# Nanobody design against Shewanella glycerate kinase

The target is a glycerate kinase from Shewanella, or possibly one domain of it.

Target sequence: MQYRIYILDVSPWGCGFQGEVAAQCDNGAPVWFYYQGNDQQAKQRFPINQWVTVELFGRLAKANLQTDIIEHRQSLQFPKHNCHFEASGQIVEITQTPDDTVYLLRSSFTLPFDNELGTSPISRGHWVNVTGELWATNWQT

Starting nanobody: QVQLQESGGGLVQAGGSLRLSCAASGSIISLYAVTWYRQAPGKQREWVATMGSDGSTMYASSVEGRFTLSRDNAKNTVYLQMNSLKPEDTAVYYCNLLIGEVHYWGQGTQVTVSS

This is the structural model for those sequences.
């Protein structure tokens, strides 16, 4: 899934292989996400003070059914650190591949995620709360 | 047309506090993301903090734990509470309102932190 985001800051982790980006989506939501790549590649891919298009994916994610069916919630929130996300919304698509299952969450954004840490069956139409790590996935040349 | 006005800047000693205000024309502050930037002489404008339209907040690592965003929707104003100020916080502070893909800027307010 592609998103238009405005780059606020890029913070390499010092290992030379990954880091984090602070950005702002076109609907106003702030977002942190992880990237893989060296500092030079990161600055070229995520130029500060510019709009870019990025593919984001929820990894090591866990979805749980919403227990309050009277008041379904749609939100996407980020902790202050660690590029983790918290989202609430409805599962609108599930795609099976030979290697994985991808769930599409409709929230304030539409976000694909892997439900790798999920323990309950999740079906299309379910309202869920999801936590996980947010990663840029279009790190190709 | 959208108009933004920053206020609350001034001269303060290191370790002091200031509260900056960003007021918008109309009742639009809660509809859009509000971002604070700062620019020191001879440096690029740098991101400081963002409040999303949903009230979520995000801070640059250099200010996290010291600066706090808040919002008063009735006054159509976003505040930046700046505590434990350091000389390196000296800059012109700008607020920015994002509507669609267009950024609207205020005129800026000077913050000077002396040691």

The site consists of strands bearing Arg4, Tyr6, Gln24, Pro30, Trp32 and Trp51, along with loop residues including Asp26, Asn27, Phe78 and His81. Numbering runs sequentially along each chain, not by an antibody scheme.

Every structure and binding outcome here comes from computation, not experiment. Each step alters the parent, the best design so far, beginning with a nanobody that has no reliably predicted pose.

## 1. Positions 101 and 103

If glutamate 101 to valine and histidine 103 to valine are engineered into CDR3, the target is predicted to find the binder a looser partner. Neither version docks convincingly, so contacts offer no explanation. The parent stays.

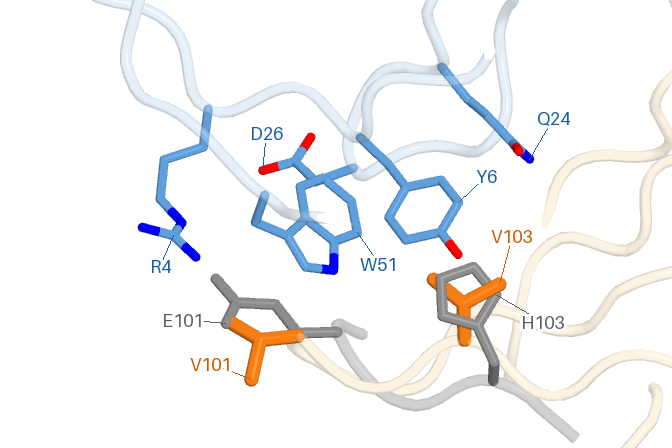
Glutamate 101 and histidine 103 to valine, with old side chains gray, new ones orange, and target Arg4, Tyr6, Gln24, Asp26 and Trp51 blue. Dashes in these pictures mark polar contacts in a single prediction; a bond that most other predictions lack is treated as absent in the text.

## 2. Position 50

Modeling suggests that threonine 50 to valine, in CDR2, brings a large gain in affinity. A credible pose emerges, with Val50 against target Pro30. Trading a hydroxyl for a methyl plausibly suits that nonpolar ring in this background. The variant becomes the parent.

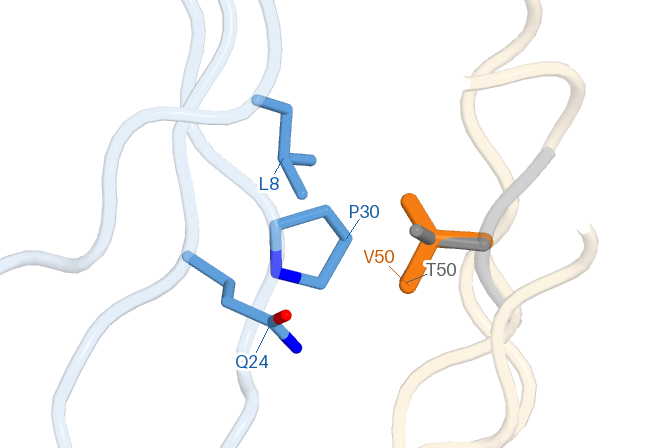
Threonine 50 to valine, with target Leu8, Gln24 and Pro30.

## 3. Positions 33 and 103

The variant with alanine 33 to glycine and histidine 103 to phenylalanine is predicted to bind better. In CDR1, Ala33 rests on target Gly28, whereas Gly33 forms a backbone hydrogen bond with target Asn27. Phe103 keeps histidine's contact with target Tyr6 and also reaches Trp51.

Binder Tyr32 now meets target Asn27 and binder Leu98 meets Asp26 and Gly28, though binder Trp47 leaves target Trp32. Both swaps carry forward, their contributions unresolved.

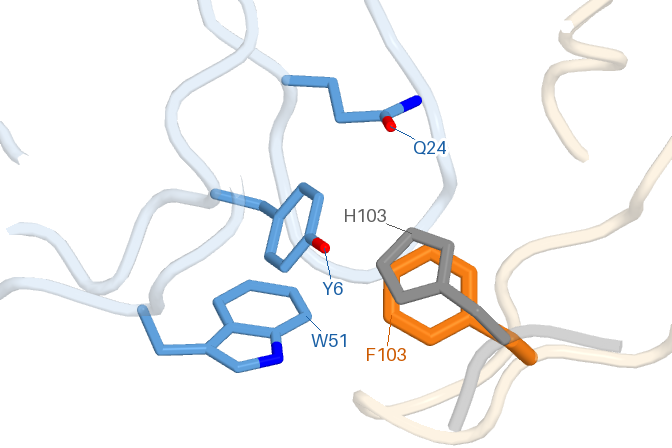
Histidine 103 to phenylalanine, with target Tyr6, Gln24 and Trp51.

## 4. Position 101

Swapped into the parent, glutamate 101 to leucine impairs predicted binding. Glu101 forms a salt bridge with target Arg4 and leans on Trp51. Leucine touches both, plus Asp26, but has no polar group to offer the arginine. The binder's contacts from Tyr32 and Gly33 to target Asn27, and Leu98 to Gly28, also disappear. Glutamate stays.

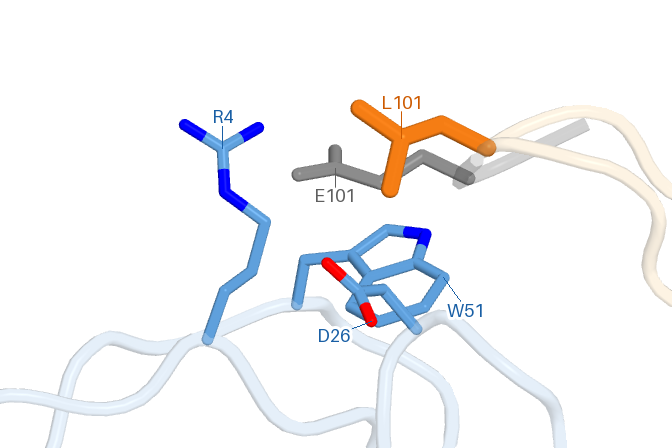
Glutamate 101 to leucine, with target Arg4, Asp26 and Trp51.

## 5. Position 103

With phenylalanine 103 to lysine, binding drops, per the model. Lysine keeps target Tyr6 and hydrogen-bonds to Gln24, but gives up Trp51, and the same Asn27 and Gly28 contacts go as in step 4. A flexible, charged chain seems a poor substitute for a ring among aromatics. Phenylalanine stays.

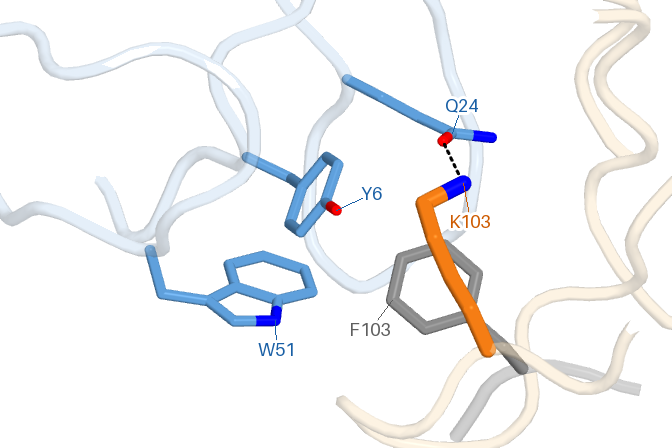
Phenylalanine 103 to lysine, with target Tyr6, Gln24 and Trp51.

## 6. Position 35

The threonine 35 to glutamine variant is expected to bind more weakly than the parent. This CDR1 threonine hydrogen-bonds to target Gln24, while the longer glutamine merely rests against it. Binder Glu101 gains a backbone hydrogen bond to target Trp51, but contacts with target Ala22, Asn27 and Gly28 are lost, suggesting a disturbed fit. Threonine stays.

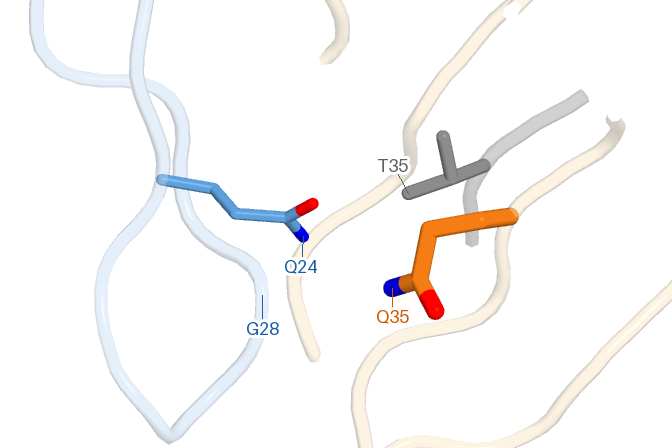
Threonine 35 to glutamine, with target Gln24 and Gly28.

## 7. Position 101

Built with glutamate 101 to arginine, the binder is expected to be a much looser partner. No dependable pose remains. The swap replaces the salt bridge partner of target Arg4 with a bulky like charge, so repulsion is a likely cause. It is dropped.

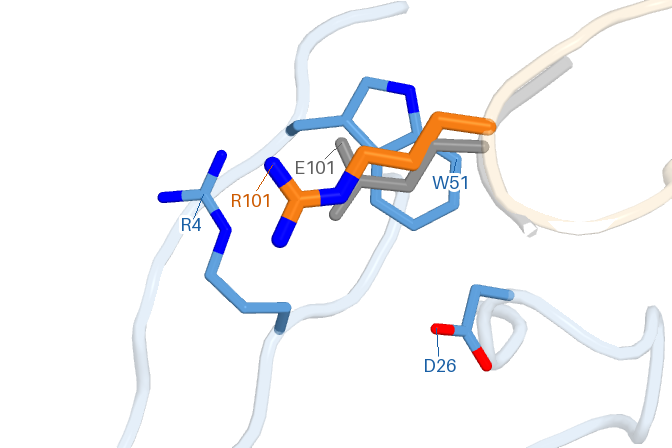
Glutamate 101 to arginine, with target Arg4, Asp26 and Trp51.

## 8. Position 57

Modeling suggests that the binder retains its affinity upon threonine 57 to tyrosine. In CDR2, threonine grazes target His81 and tyrosine lies against it more fully, apparently to little benefit. The parent stays.

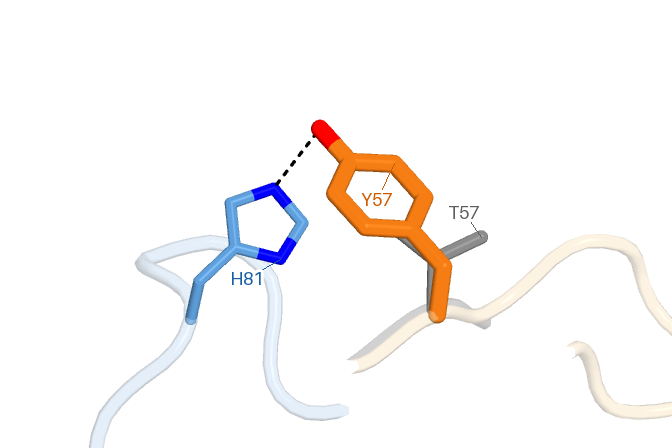
Threonine 57 to tyrosine, with target His81.

## 9. Position 100

The glycine 100 to asparagine variant is predicted to bind about as well as the parent. This CDR3 position keeps its backbone hydrogen bond with target Asp26 and adds one involving Asn27. Binder Leu98 and Glu101 also engage that loop further, yet the added contacts bring no evident advantage. Glycine stays.

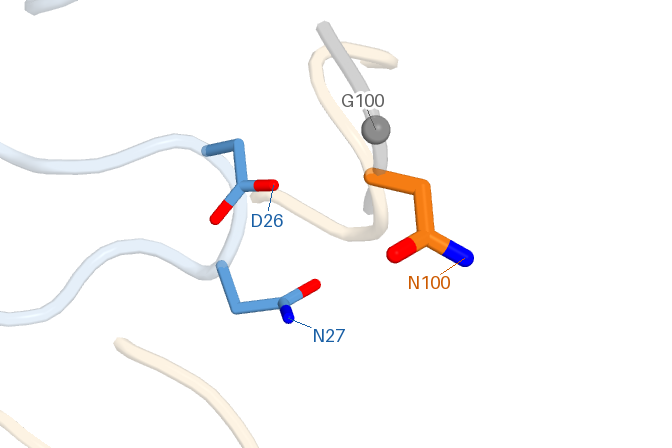
Glycine 100 to asparagine, with target Asp26 and Asn27.

## 10. Position 58

Introduced into CDR2, methionine 58 to isoleucine boosts predicted binding. Both residues contact target Pro30 and Trp32, but isoleucine exchanges Ala22 for Phe78. Its branched, less flexible side chain may fit this ring-lined patch better. Binder Asp54 also gains a hydrogen bond to the backbone of target Leu76. The swap carries forward.

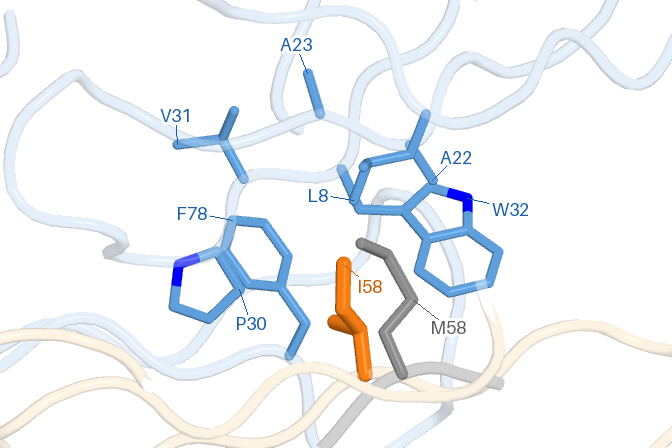
Methionine 58 to isoleucine, with target residues including Ala22, Pro30, Trp32 and Phe78.

## 11. Positions 101 and 103

With glutamate 101 to asparagine and phenylalanine 103 to isoleucine, modelled binding falls sharply. The pose shifts and neither new residue holds a lasting contact. Losing the salt bridge to target Arg4 together with the packing on Tyr6 and Trp51 may unmoor CDR3, though neither swap is isolated. Both are dropped.

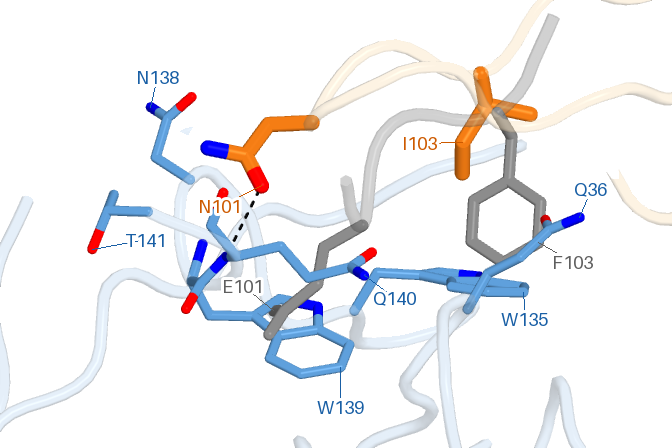
Glutamate 101 to asparagine and phenylalanine 103 to isoleucine, with the old binder laid onto the new pose near target Gln36, Trp135 and Trp139.

## 12. Positions 50 and 59

The variant with valine 50 to threonine and tyrosine 59 to isoleucine is expected to bind more strongly than the parent. Position 50 moves from target Pro30 to Gln24. Ile59, in CDR2, preserves tyrosine's packing on target His81 and adds a backbone hydrogen bond to it.

Binder Trp47 regains target Trp32, while Tyr32 and Gly33 release target Asn27 and Asp54 releases Leu76. Both swaps carry forward. Valine 50 is thus dispensable in this background, although the reversion itself may not be what helps.

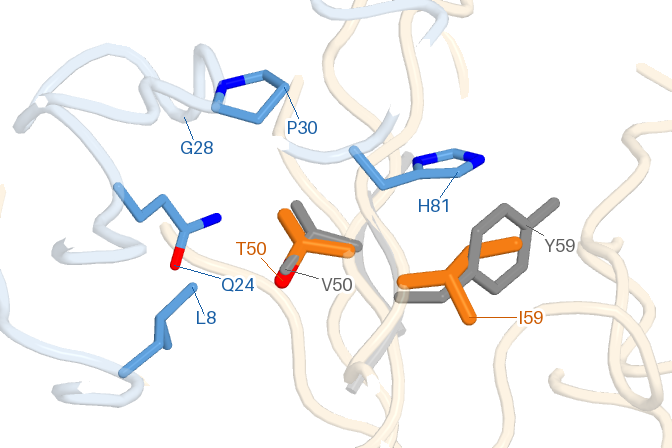
Valine 50 to threonine and tyrosine 59 to isoleucine, with target Gln24, Pro30 and His81.

## 13. Position 32

If tyrosine 32 to asparagine is engineered into CDR1, the target is predicted to find the binder a far looser partner. Neither residue consistently touches the target, so direct contacts do not explain this. Binder Ile58 loses target Phe78 and Ile59 loses its packing on His81, hinting that tyrosine supports the binder's loops. It stays.

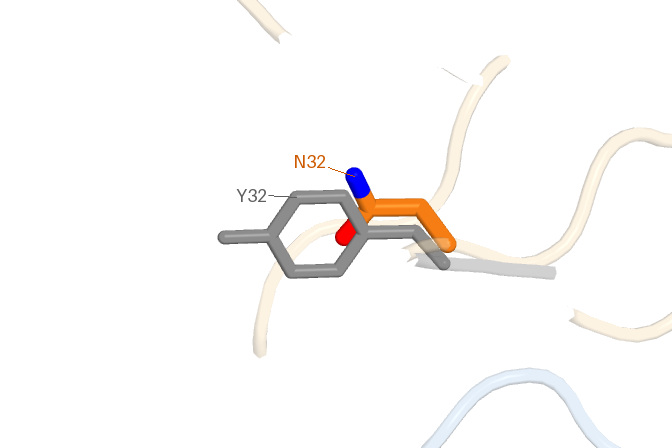
Tyrosine 32 to asparagine, with no target residue close enough to draw.

## 14. Position 33

Modeling suggests a large loss of affinity upon glycine 33 to asparagine. Glycine only brushes target Gln24 and Gly28, yet its replacement leaves no reliable pose. There may be too little room for a side chain, or the loop may need glycine's flexibility. Glycine stays.

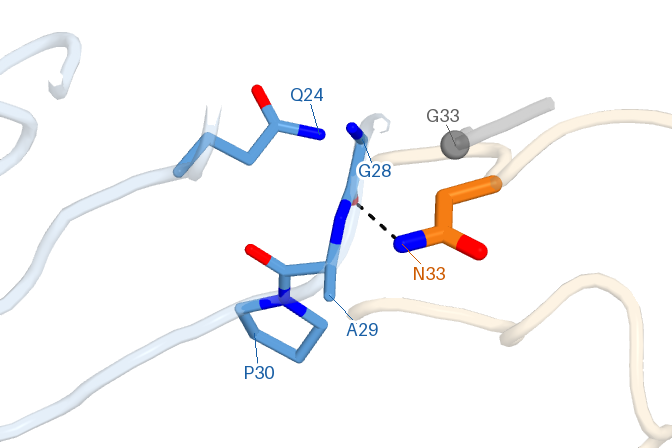
Glycine 33 to asparagine, with target Gln24, Gly28, Ala29 and Pro30.

## 15. Position 101

The glutamate 101 to glutamine variant is predicted to bind about equally well. Glutamate pairs with target Arg4 but lies near the like-charged Asp26. Glutamine hydrogen-bonds to Arg4 and contacts Asp26 and Trp51, so relief from repulsion may offset the lost salt bridge. The parent stays.

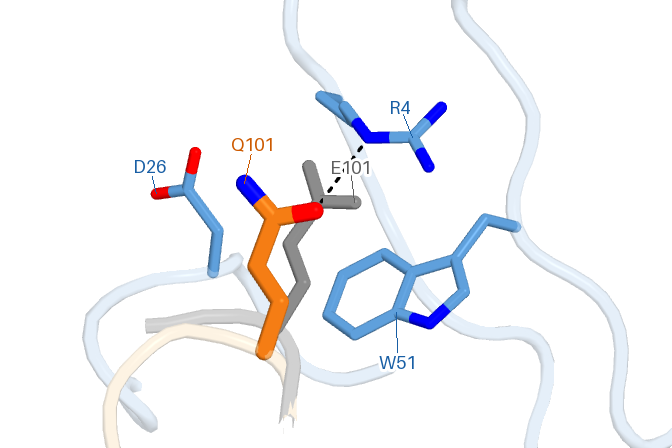
Glutamate 101 to glutamine, with target Arg4, Asp26 and Trp51.

## 16. Positions 28 and 53

Swapped in together, isoleucine 28 to proline and serine 53 to proline boost predicted binding. In CDR2, Pro53 settles on target Gly28, where serine has no stable contact. Position 28, in CDR1, holds no lasting contact either way. The prolines may also stiffen their loops, but neither can be credited alone. Both carry forward.

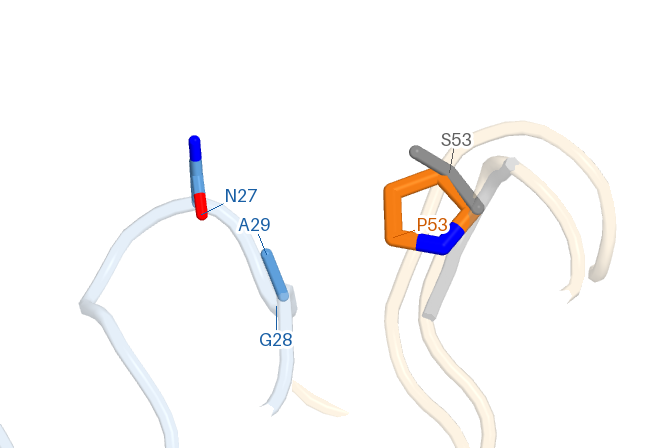
Serine 53 to proline, with target Asn27, Gly28 and Ala29.

## 17. Positions 33 and 35

With glycine 33 to serine and threonine 35 to glutamate, binding drops steeply, per the model. The parent's small residues lightly touch target Gln24, with Gly33 also near Gly28 and Thr35 near Leu8. The variant has no trustworthy pose. Crowding would fit steps 6 and 14, though either swap could be responsible. Both are dropped.

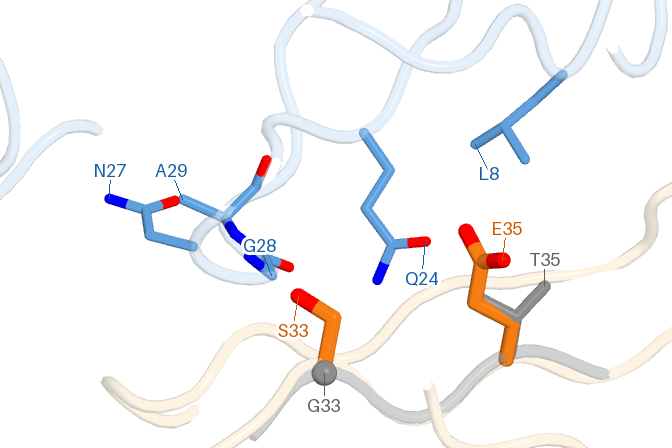
Glycine 33 to serine and threonine 35 to glutamate, laid onto the parent's pose near target Leu8, Gln24 and Gly28.

## What the predictions favor

The best design comes from step 16, with a confidently modelled interface and far better predicted binding than the start. It carries Pro28, Gly33, Pro53, Ile58, Ile59 and Phe103, with position 50 back to threonine.

Final sequence: QVQLQESGGGLVQAGGSLRLSCAASGSPISLYGVTWYRQAPGKQREWVATMGPDGSTIIASSVEGRFTLSRDNAKNTVYLQMNSLKPEDTAVYYCNLLIGEVFYWGQGTQVTVSS

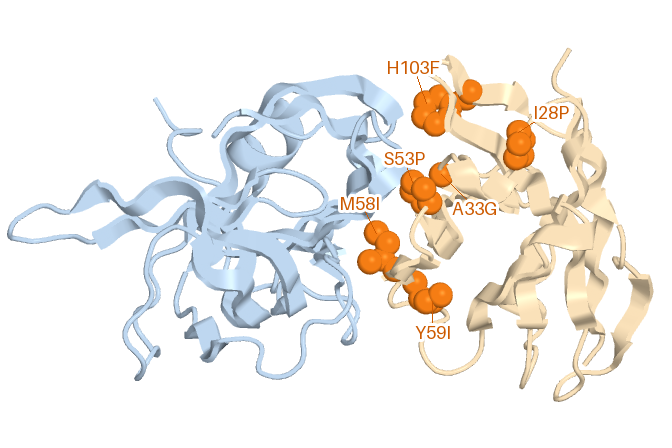
The final complex, with the target pale blue, the binder pale orange and side chains that differ from the start as orange spheres.

In CDR3, the predictions favor phenylalanine at 103 against target Tyr6 and Trp51, and glutamate or glutamine at 101, long and polar enough to bond with target Arg4. Binder Leu98 covers target Gln24, Asp26 and Trp51.

In CDR2, they favor a branched hydrophobe at 58 against target Pro30, Trp32 and Phe78. Ile59 beside target His81 and Pro53 on Gly28 each belong to a favorable pair of swaps, while the choice of valine or threonine at 50 appears to depend on context. The framework contributes too, although no step varies it: binder Trp47 lies on target Leu8, Asp9, Ala22 and Trp32, and binder Arg45 hydrogen-bonds to target Asn49.

In CDR1, they favor keeping Tyr32, Gly33 and Thr35, however modest their direct contacts. They argue against larger residues at binder positions 33 and 35, asparagine at 32, leucine or arginine at 101, and lysine at 103.